Researcher: The target is an ABC transporter ATPase from Bacteroidota, possibly just one domain of it.

Its sequence is: MQVSYDEIPSSAKVWIYQSDRIIKADEKENIKKALSGFLNNWDSHQSPLKCYGDIWYDIFIIIMVDENLNNASGCSIDKSVHFIKEVEKEMGLSLMDRMIFAYKEKEDIKLVSRSDFQNGINKGDINENTRVFNNLVITKAEFELKWEVPLKESWHKQLC

The starting 63-residue minibinder is: MENLSFEESEERVEELAKELGVSSDDFEKIKKEAYEEYGDRMNHIQWKQALQTVIILFLDANQ

This is the structural model for those sequences.
Amino acid sequence: MQVSYDEIPSSAKVWIYQSDRIIKADEKENIKKALSGFLNNWDSHQSPLKCYGDIWYDIFIIIMVDENLNNASGCSIDKSVHFIKEVEKEMGLSLMDRMIFAYKEKEDIKLVSRSDFQNGINKGDINENTRVFNNLVITKAEFELKWEVPLKESWHKQLC
Amino acid sequence: MENLSFEESEERVEELAKELGVSSDDFEKIKKEAYEEYGDRMNHIQWKQALQTVIILFLDANQ
């Protein structure tokens, strides 16, 4: 059962799938429709999962599950991975296996290779205050506090 | 079973690590570091992402 962002509790589990490119407007609408269809039929042990999902910044597919009443099983998680793989195939996107770094430059998000990210650091174009995306957050509470943060507050600081 | 999903996720990340020039011995170190940092609080998808991140940090340190 898909619910709004505000209806998901702070304890919810979070999955973040970063695209290797900007998702086009028509692709975004198709993905959001397919995502809604998946989430509304997503269950664990024949009970609906209370969940949220959307596309953020035209780059991130974000899924959250409230596990207070019904936990996502291994089988339920496998179905979500299958959905993500179907999106990859249909749109020609990589959402799972790319070593692509996202950072903000003013209001724009740049997607760069590991080597170009390092070059940006070396040139000073990327610095300790540059906003980056810590995709390793696991709860909604962590997502709200630690996902989009200055580089010095993320694992990215170790690349300096 | 959940254990099979974890094993499958690790195998896929290990194949990626090999393609990137990470030895099997170094991948075992990477798994230990990821486990020490993140523990057993992650499901298999989050675990895969954590392993990928530690691989990135390993490759950077050994350039």

What is the site like?

Modeller: It spans target strands around W15 and F101, loops carrying D97, M99 and L136, and helices bearing I77, V81 and W155. The binder meets it mainly through helix 3. All structures and binding effects here, however plausible, are computed rather than measured.

Researcher: In the first trial, does I45→P do anything to binding at all?

Modeller: Yes, it greatly strengthens predicted binding. Early in helix 3, isoleucine lies against target Y17 and V81; proline keeps V81 and meets W15 and I77, while binder M42 gains target L136. Proline's rigid ring probably suits both the helix start and this nonpolar patch. The variant becomes the parent sequence, the basis for further changes.

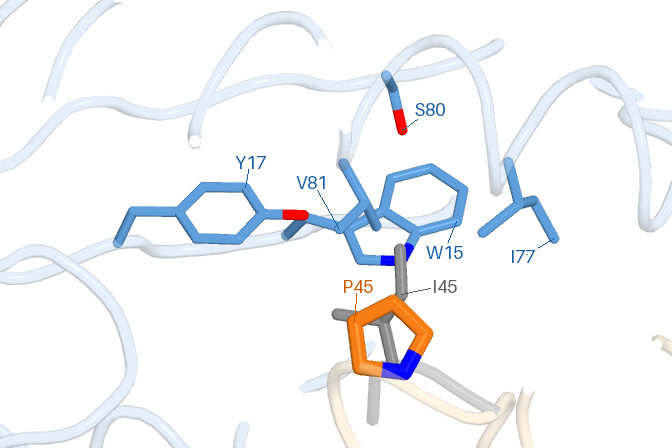
I45→P beside target W15, Y17, I77 and V81, with the old side chain gray, the new one orange and target residues blue. Here and below, any dashes link polar atoms that lie close in one sampled model; some don't hold up in repeat predictions, and the text doesn't count them.

Researcher: Is binding lost with I56→Q and L57→M together?

Modeller: Yes, predicted binding declines sharply. In helix 3, I56 rests on target M99 and F101, and L57 on target W155, Q158 and L159. The variant cannot be placed reliably. Polar glutamine may suit that greasy surface poorly, but the trial cannot separate the changes.

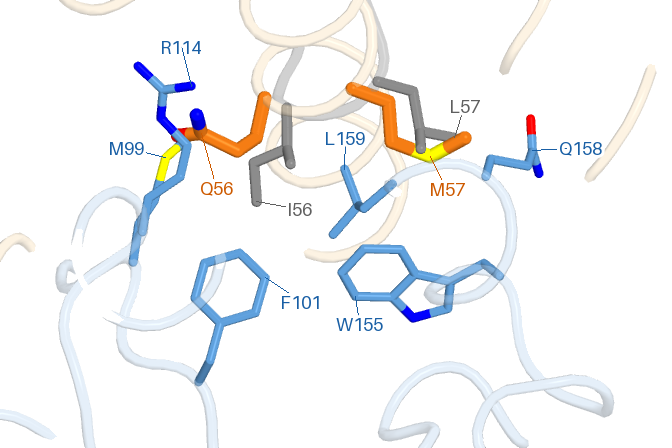
I56→Q and L57→M, laid onto the parent's pose, near target M99, F101, W155 and L159.

Researcher: What does I56→L alone mean for target engagement?

Modeller: Probably weaker engagement. Leucine keeps target M99 and F101 and adds R114, so the contacts don't explain the predicted drop. Isoleucine's branching may fit better.

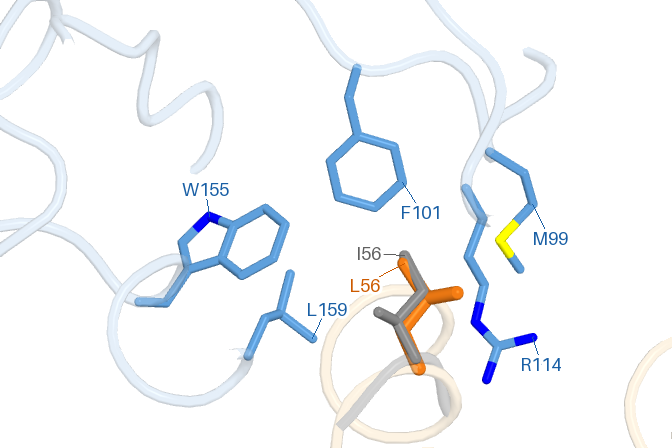
I56→L with target M99, F101 and R114.

Researcher: Does A50→G undermine what the parent sequence does well?

Modeller: Yes, severely, in the prediction. This alanine only grazes target L136, yet with glycine no dependable binding arrangement emerges. Glycine's flexibility may destabilize helix 3.

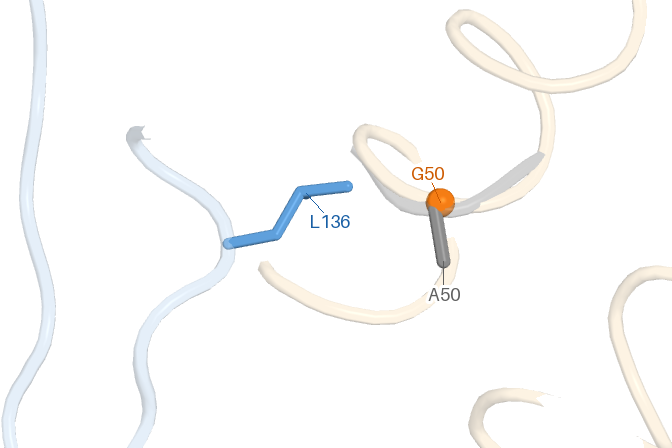
A50→G near target L136.

Researcher: Do L4→F and H44→K together affect binding?

Modeller: Yes, they are predicted to weaken it greatly. L4, in helix 1, has no lasting target contact, whereas H44 opens helix 3, touching target I77 and hydrogen-bonding to D78. The variant's placement is uncertain. Losing histidine's interactions is a plausible cause, though not isolated here.

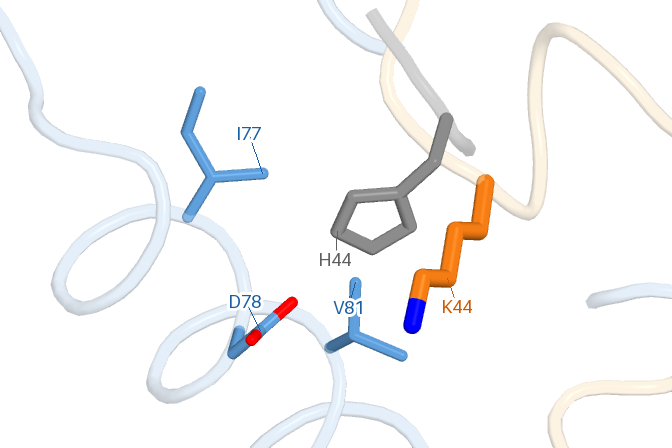
H44→K with target I77, D78 and V81.

Researcher: Is binding lost with N43→D?

Modeller: No, predicted binding improves, and the change is kept. In the loop before helix 3, aspartate preserves asparagine's hydrogen bond to target W15 and its contact with W15 and I77. Its charge adds a salt bridge to target K13, which probably outweighs binder P45 losing touch with W15.

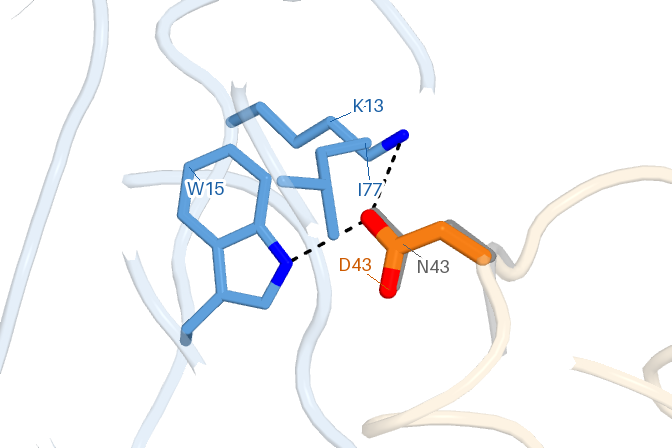
N43→D with target K13, W15 and I77.

Researcher: Predict the consequence of H44→G with Q52→Y.

Modeller: Probably weaker engagement. Glycine gives up histidine's hydrogen bond to target D78 and contact with V81, and binder S5 also loses its bond to D78. Midway along helix 3, tyrosine keeps target R98 and adds M99, while binder P45 regains target W15. The losses may dominate, but either change could be responsible.

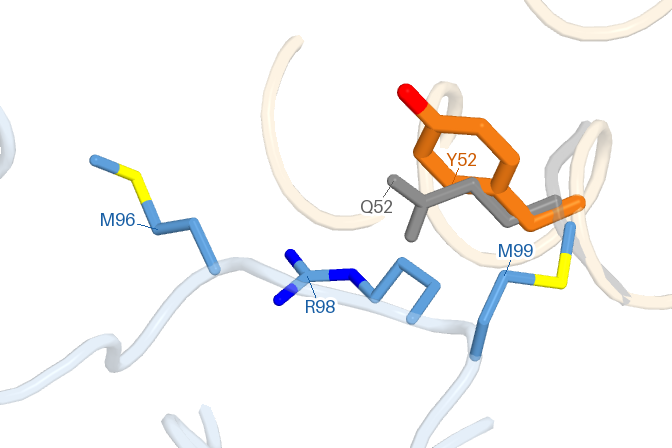
Q52→Y with target M96, R98 and M99.

Researcher: Does T53→V undermine the parent sequence?

Modeller: No, it is predicted to build on it, and is carried forward. Both side chains sit in helix 3 against target L136 and W155. Valine replaces threonine's hydroxyl with a methyl, which likely suits these hydrophobic neighbours. Binder I55 also gains target M99.

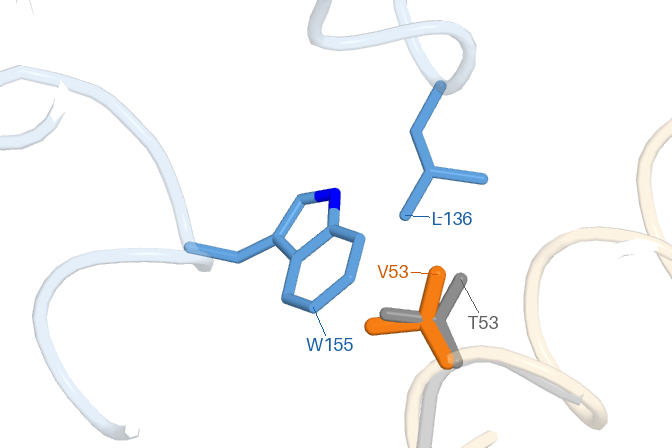
T53→V with target L136 and W155.

Researcher: Does L4→F paired with Q46→H do anything to binding?

Modeller: Not really, the pair is predicted to be neutral. Phenylalanine reaches target V81 and K85. In helix 3, histidine retains glutamine's hydrogen bond to the target V14 backbone and its contact with W15 and I138, adding K13. Binder K48 gains target M96, but binder S5 and M42 lose target D78 and I138, respectively. Gains and losses may cancel, and neither change is kept.

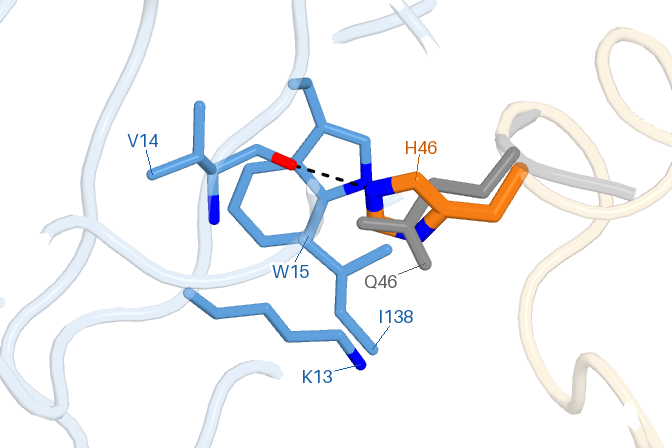
Q46→H with target K13, V14, W15 and I138.

Researcher: Is binding lost with L57→F?

Modeller: Yes, modelled binding falls steeply. Phenylalanine still meets target W155 and Q158, but no longer L159. The likely difficulty is an aromatic ring too bulky for this spot late in helix 3.

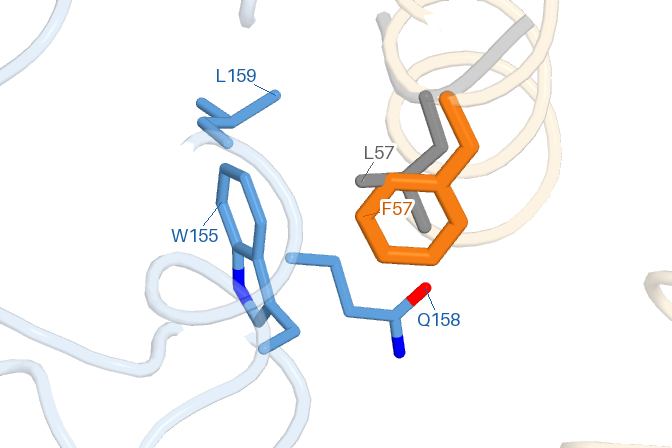
L57→F with target W155, Q158 and L159.

Researcher: What should V53→A do to engagement?

Modeller: It is expected to weaken it. Alanine keeps target W155 but no longer reaches L136. Taken with threonine, this suggests the position needs both enough bulk and a nonpolar surface.

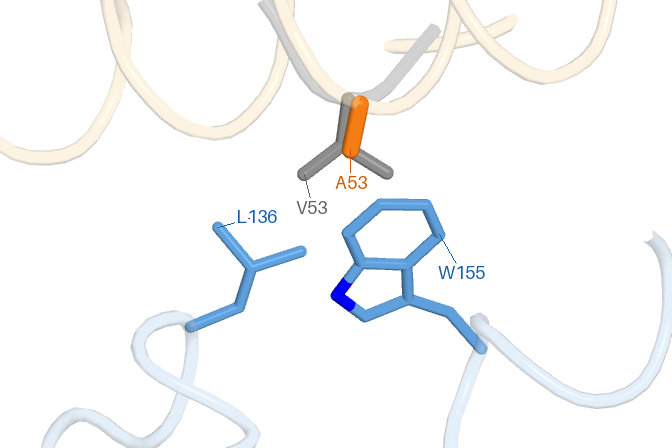
V53→A with target L136 and W155.

Researcher: Do R41→H and L57→Y undermine the parent sequence?

Modeller: Yes, the predicted setback is large. In helix 2, histidine keeps target I138 but loses arginine's salt bridge to E142, and binder M42 parts from I138. Tyrosine hydrogen-bonds to the target W155 backbone but, like phenylalanine, leaves L159. Aromatic bulk may again hurt, though the lost charge could contribute.

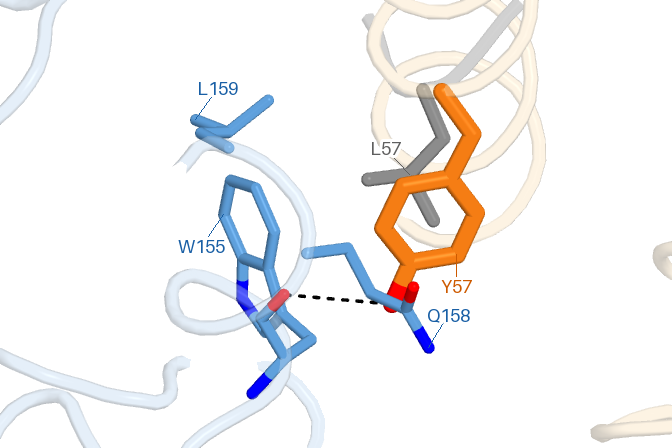
L57→Y with target W155, Q158 and L159.

Researcher: Does Q46→L affect binding at all?

Modeller: Yes, it weakens computed binding. Leucine touches target L136 and I138 but gives up W15 and the hydrogen bond to V14, while binder M42 loses I138. Histidine keeps that bond in a neutral trial, so a hydrogen-bonding side chain seems useful here.

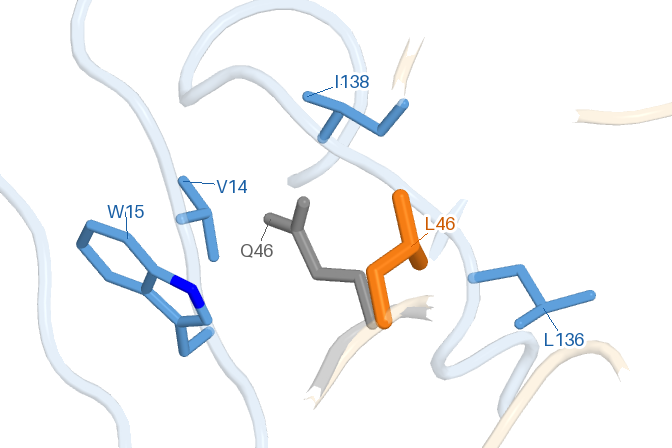
Q46→L with target V14, W15, L136 and I138.

Researcher: Is binding lost with D60→N?

Modeller: No, it is predicted to be preserved. Near the end of helix 3, both residues lie against target L159. Asparagine adds a hydrogen bond to the target Q158 backbone without evident benefit, so aspartate stays.

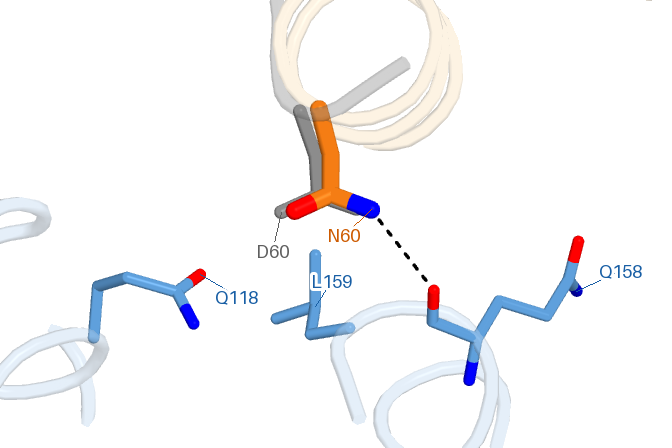
D60→N with target Q118, Q158 and L159.

Researcher: Predict the consequence of Q52→M with L57→V.

Modeller: Probably stronger engagement, and both join the parent sequence. Methionine trades glutamine's hydrogen bond to the target M96 backbone for contact with D97 and M99. Valine keeps only target Q158, releasing W155 and L159. In helix 1, binder R12 settles against target D97, and binder L16 shifts from target M99 to D97. A closer fit along that loop may explain the predicted gain, but neither change can take sole credit.

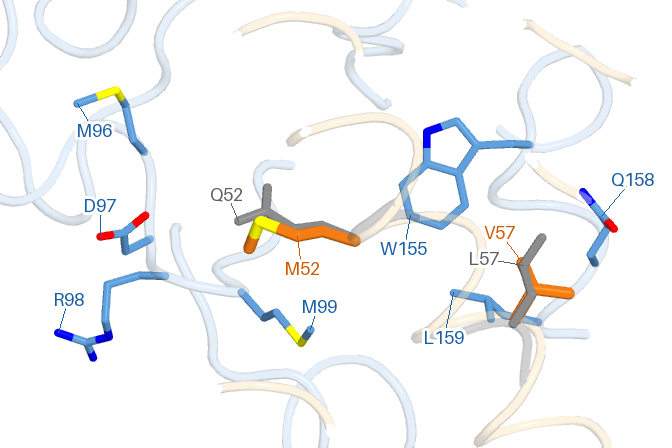
Q52→M and L57→V with target M96, D97, M99, W155, Q158 and L159.

Researcher: Does K48→Y undermine what this parent does well?

Modeller: Yes, according to the prediction. This helix 3 lysine forms a salt bridge with target D97, whereas tyrosine finds no stable partner. Binder R12 and L16 also lose D97, including the arginine's salt bridge. Binder Q49 gains target R98, N135 and L136, but charge pairing apparently matters more.

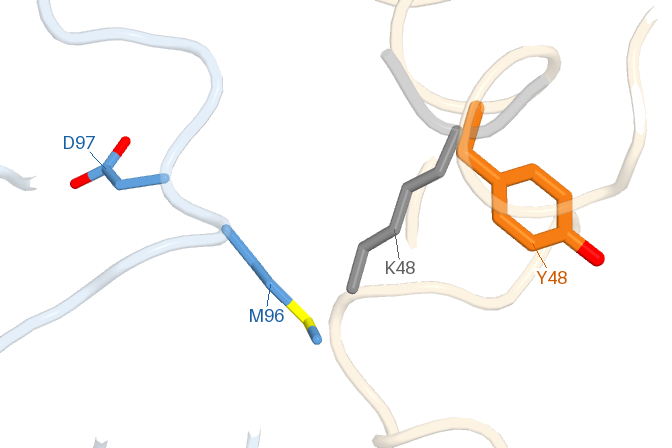
K48→Y with target M96 and D97.

Researcher: Does Q49→D do anything to binding?

Modeller: Yes, it greatly weakens predicted binding. From helix 3, glutamine hydrogen-bonds to the target I16 backbone. The shorter aspartate pairs with target R98 instead, and binder R12 and L16 lose target D97. The new salt bridge seemingly cannot replace those interactions.

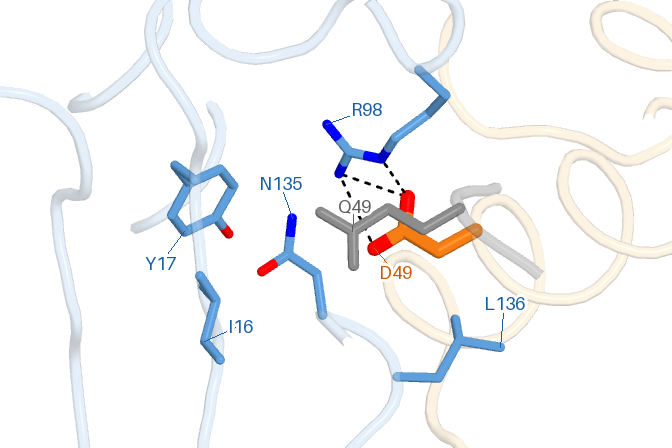
Q49→D with target I16, Y17 and R98.

Researcher: Is binding lost with L4→F alone?

Modeller: No, modelled binding holds, though the change isn't kept. Neither side chain engages the target consistently here. That points toward H44→K as the cause of their earlier joint decline, although the parent sequence differs.

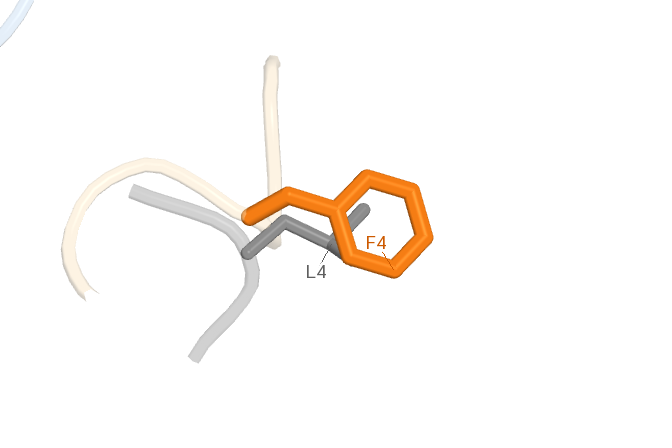
L4→F, with no target residue close enough to be drawn.

Researcher: What is expected of E2→R?

Modeller: Probably no change in engagement. At the start of helix 1, neither residue holds a target contact, which may be why reversing the charge has little predicted effect. Glutamate stays.

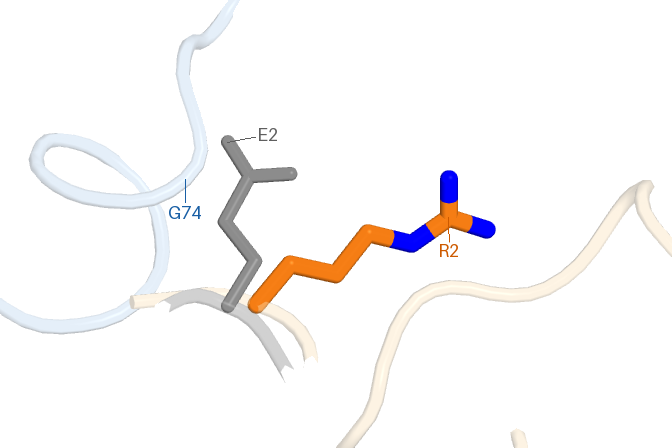
E2→R with target G74.

Researcher: Which design is best overall?

Modeller: The one carrying N43→D, I45→P, Q52→M, T53→V and L57→V. It is predicted to bind far better than the start, with a confidently modelled interface.

Its sequence is: MENLSFEESEERVEELAKELGVSSDDFEKIKKEAYEEYGDRMDHPQWKQALMVVIIVFLDANQ

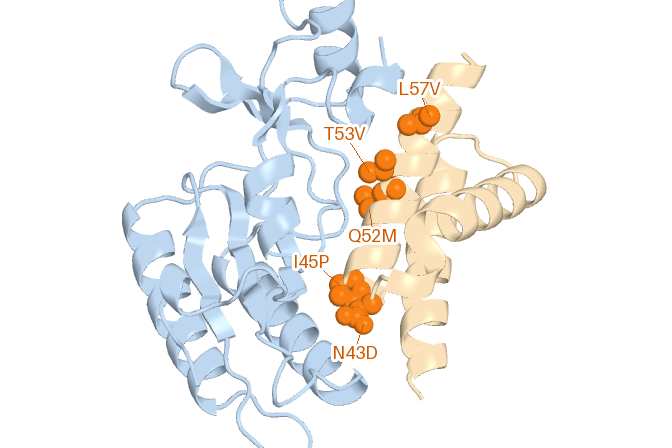
The final complex, with the target pale blue, the binder pale orange and side chains that differ from the start as orange spheres.

Researcher: What does this target want from a binder?

Modeller: The predictions favor an interface carried by helix 3 and the preceding loop. At its start, they favor aspartate at binder position 43 facing target K13, proline at 45 against the nonpolar patch, and probably histidine at 44 near target D78. Binder positions 46 and 49 do best with side chains that hydrogen-bond to the target's strand backbone, and 48 with a positive charge facing target D97.

Farther along, they favor well-fitted hydrophobic residues: valine at 53 against target L136 and W155, isoleucine at 56 against target M99 and F101, and methionine at 52 together with valine at 57. They disfavor glycine at 50, aromatic rings at 57, and changes that sacrifice the backbone hydrogen bonds or the D97 salt bridges, even when new contacts appear.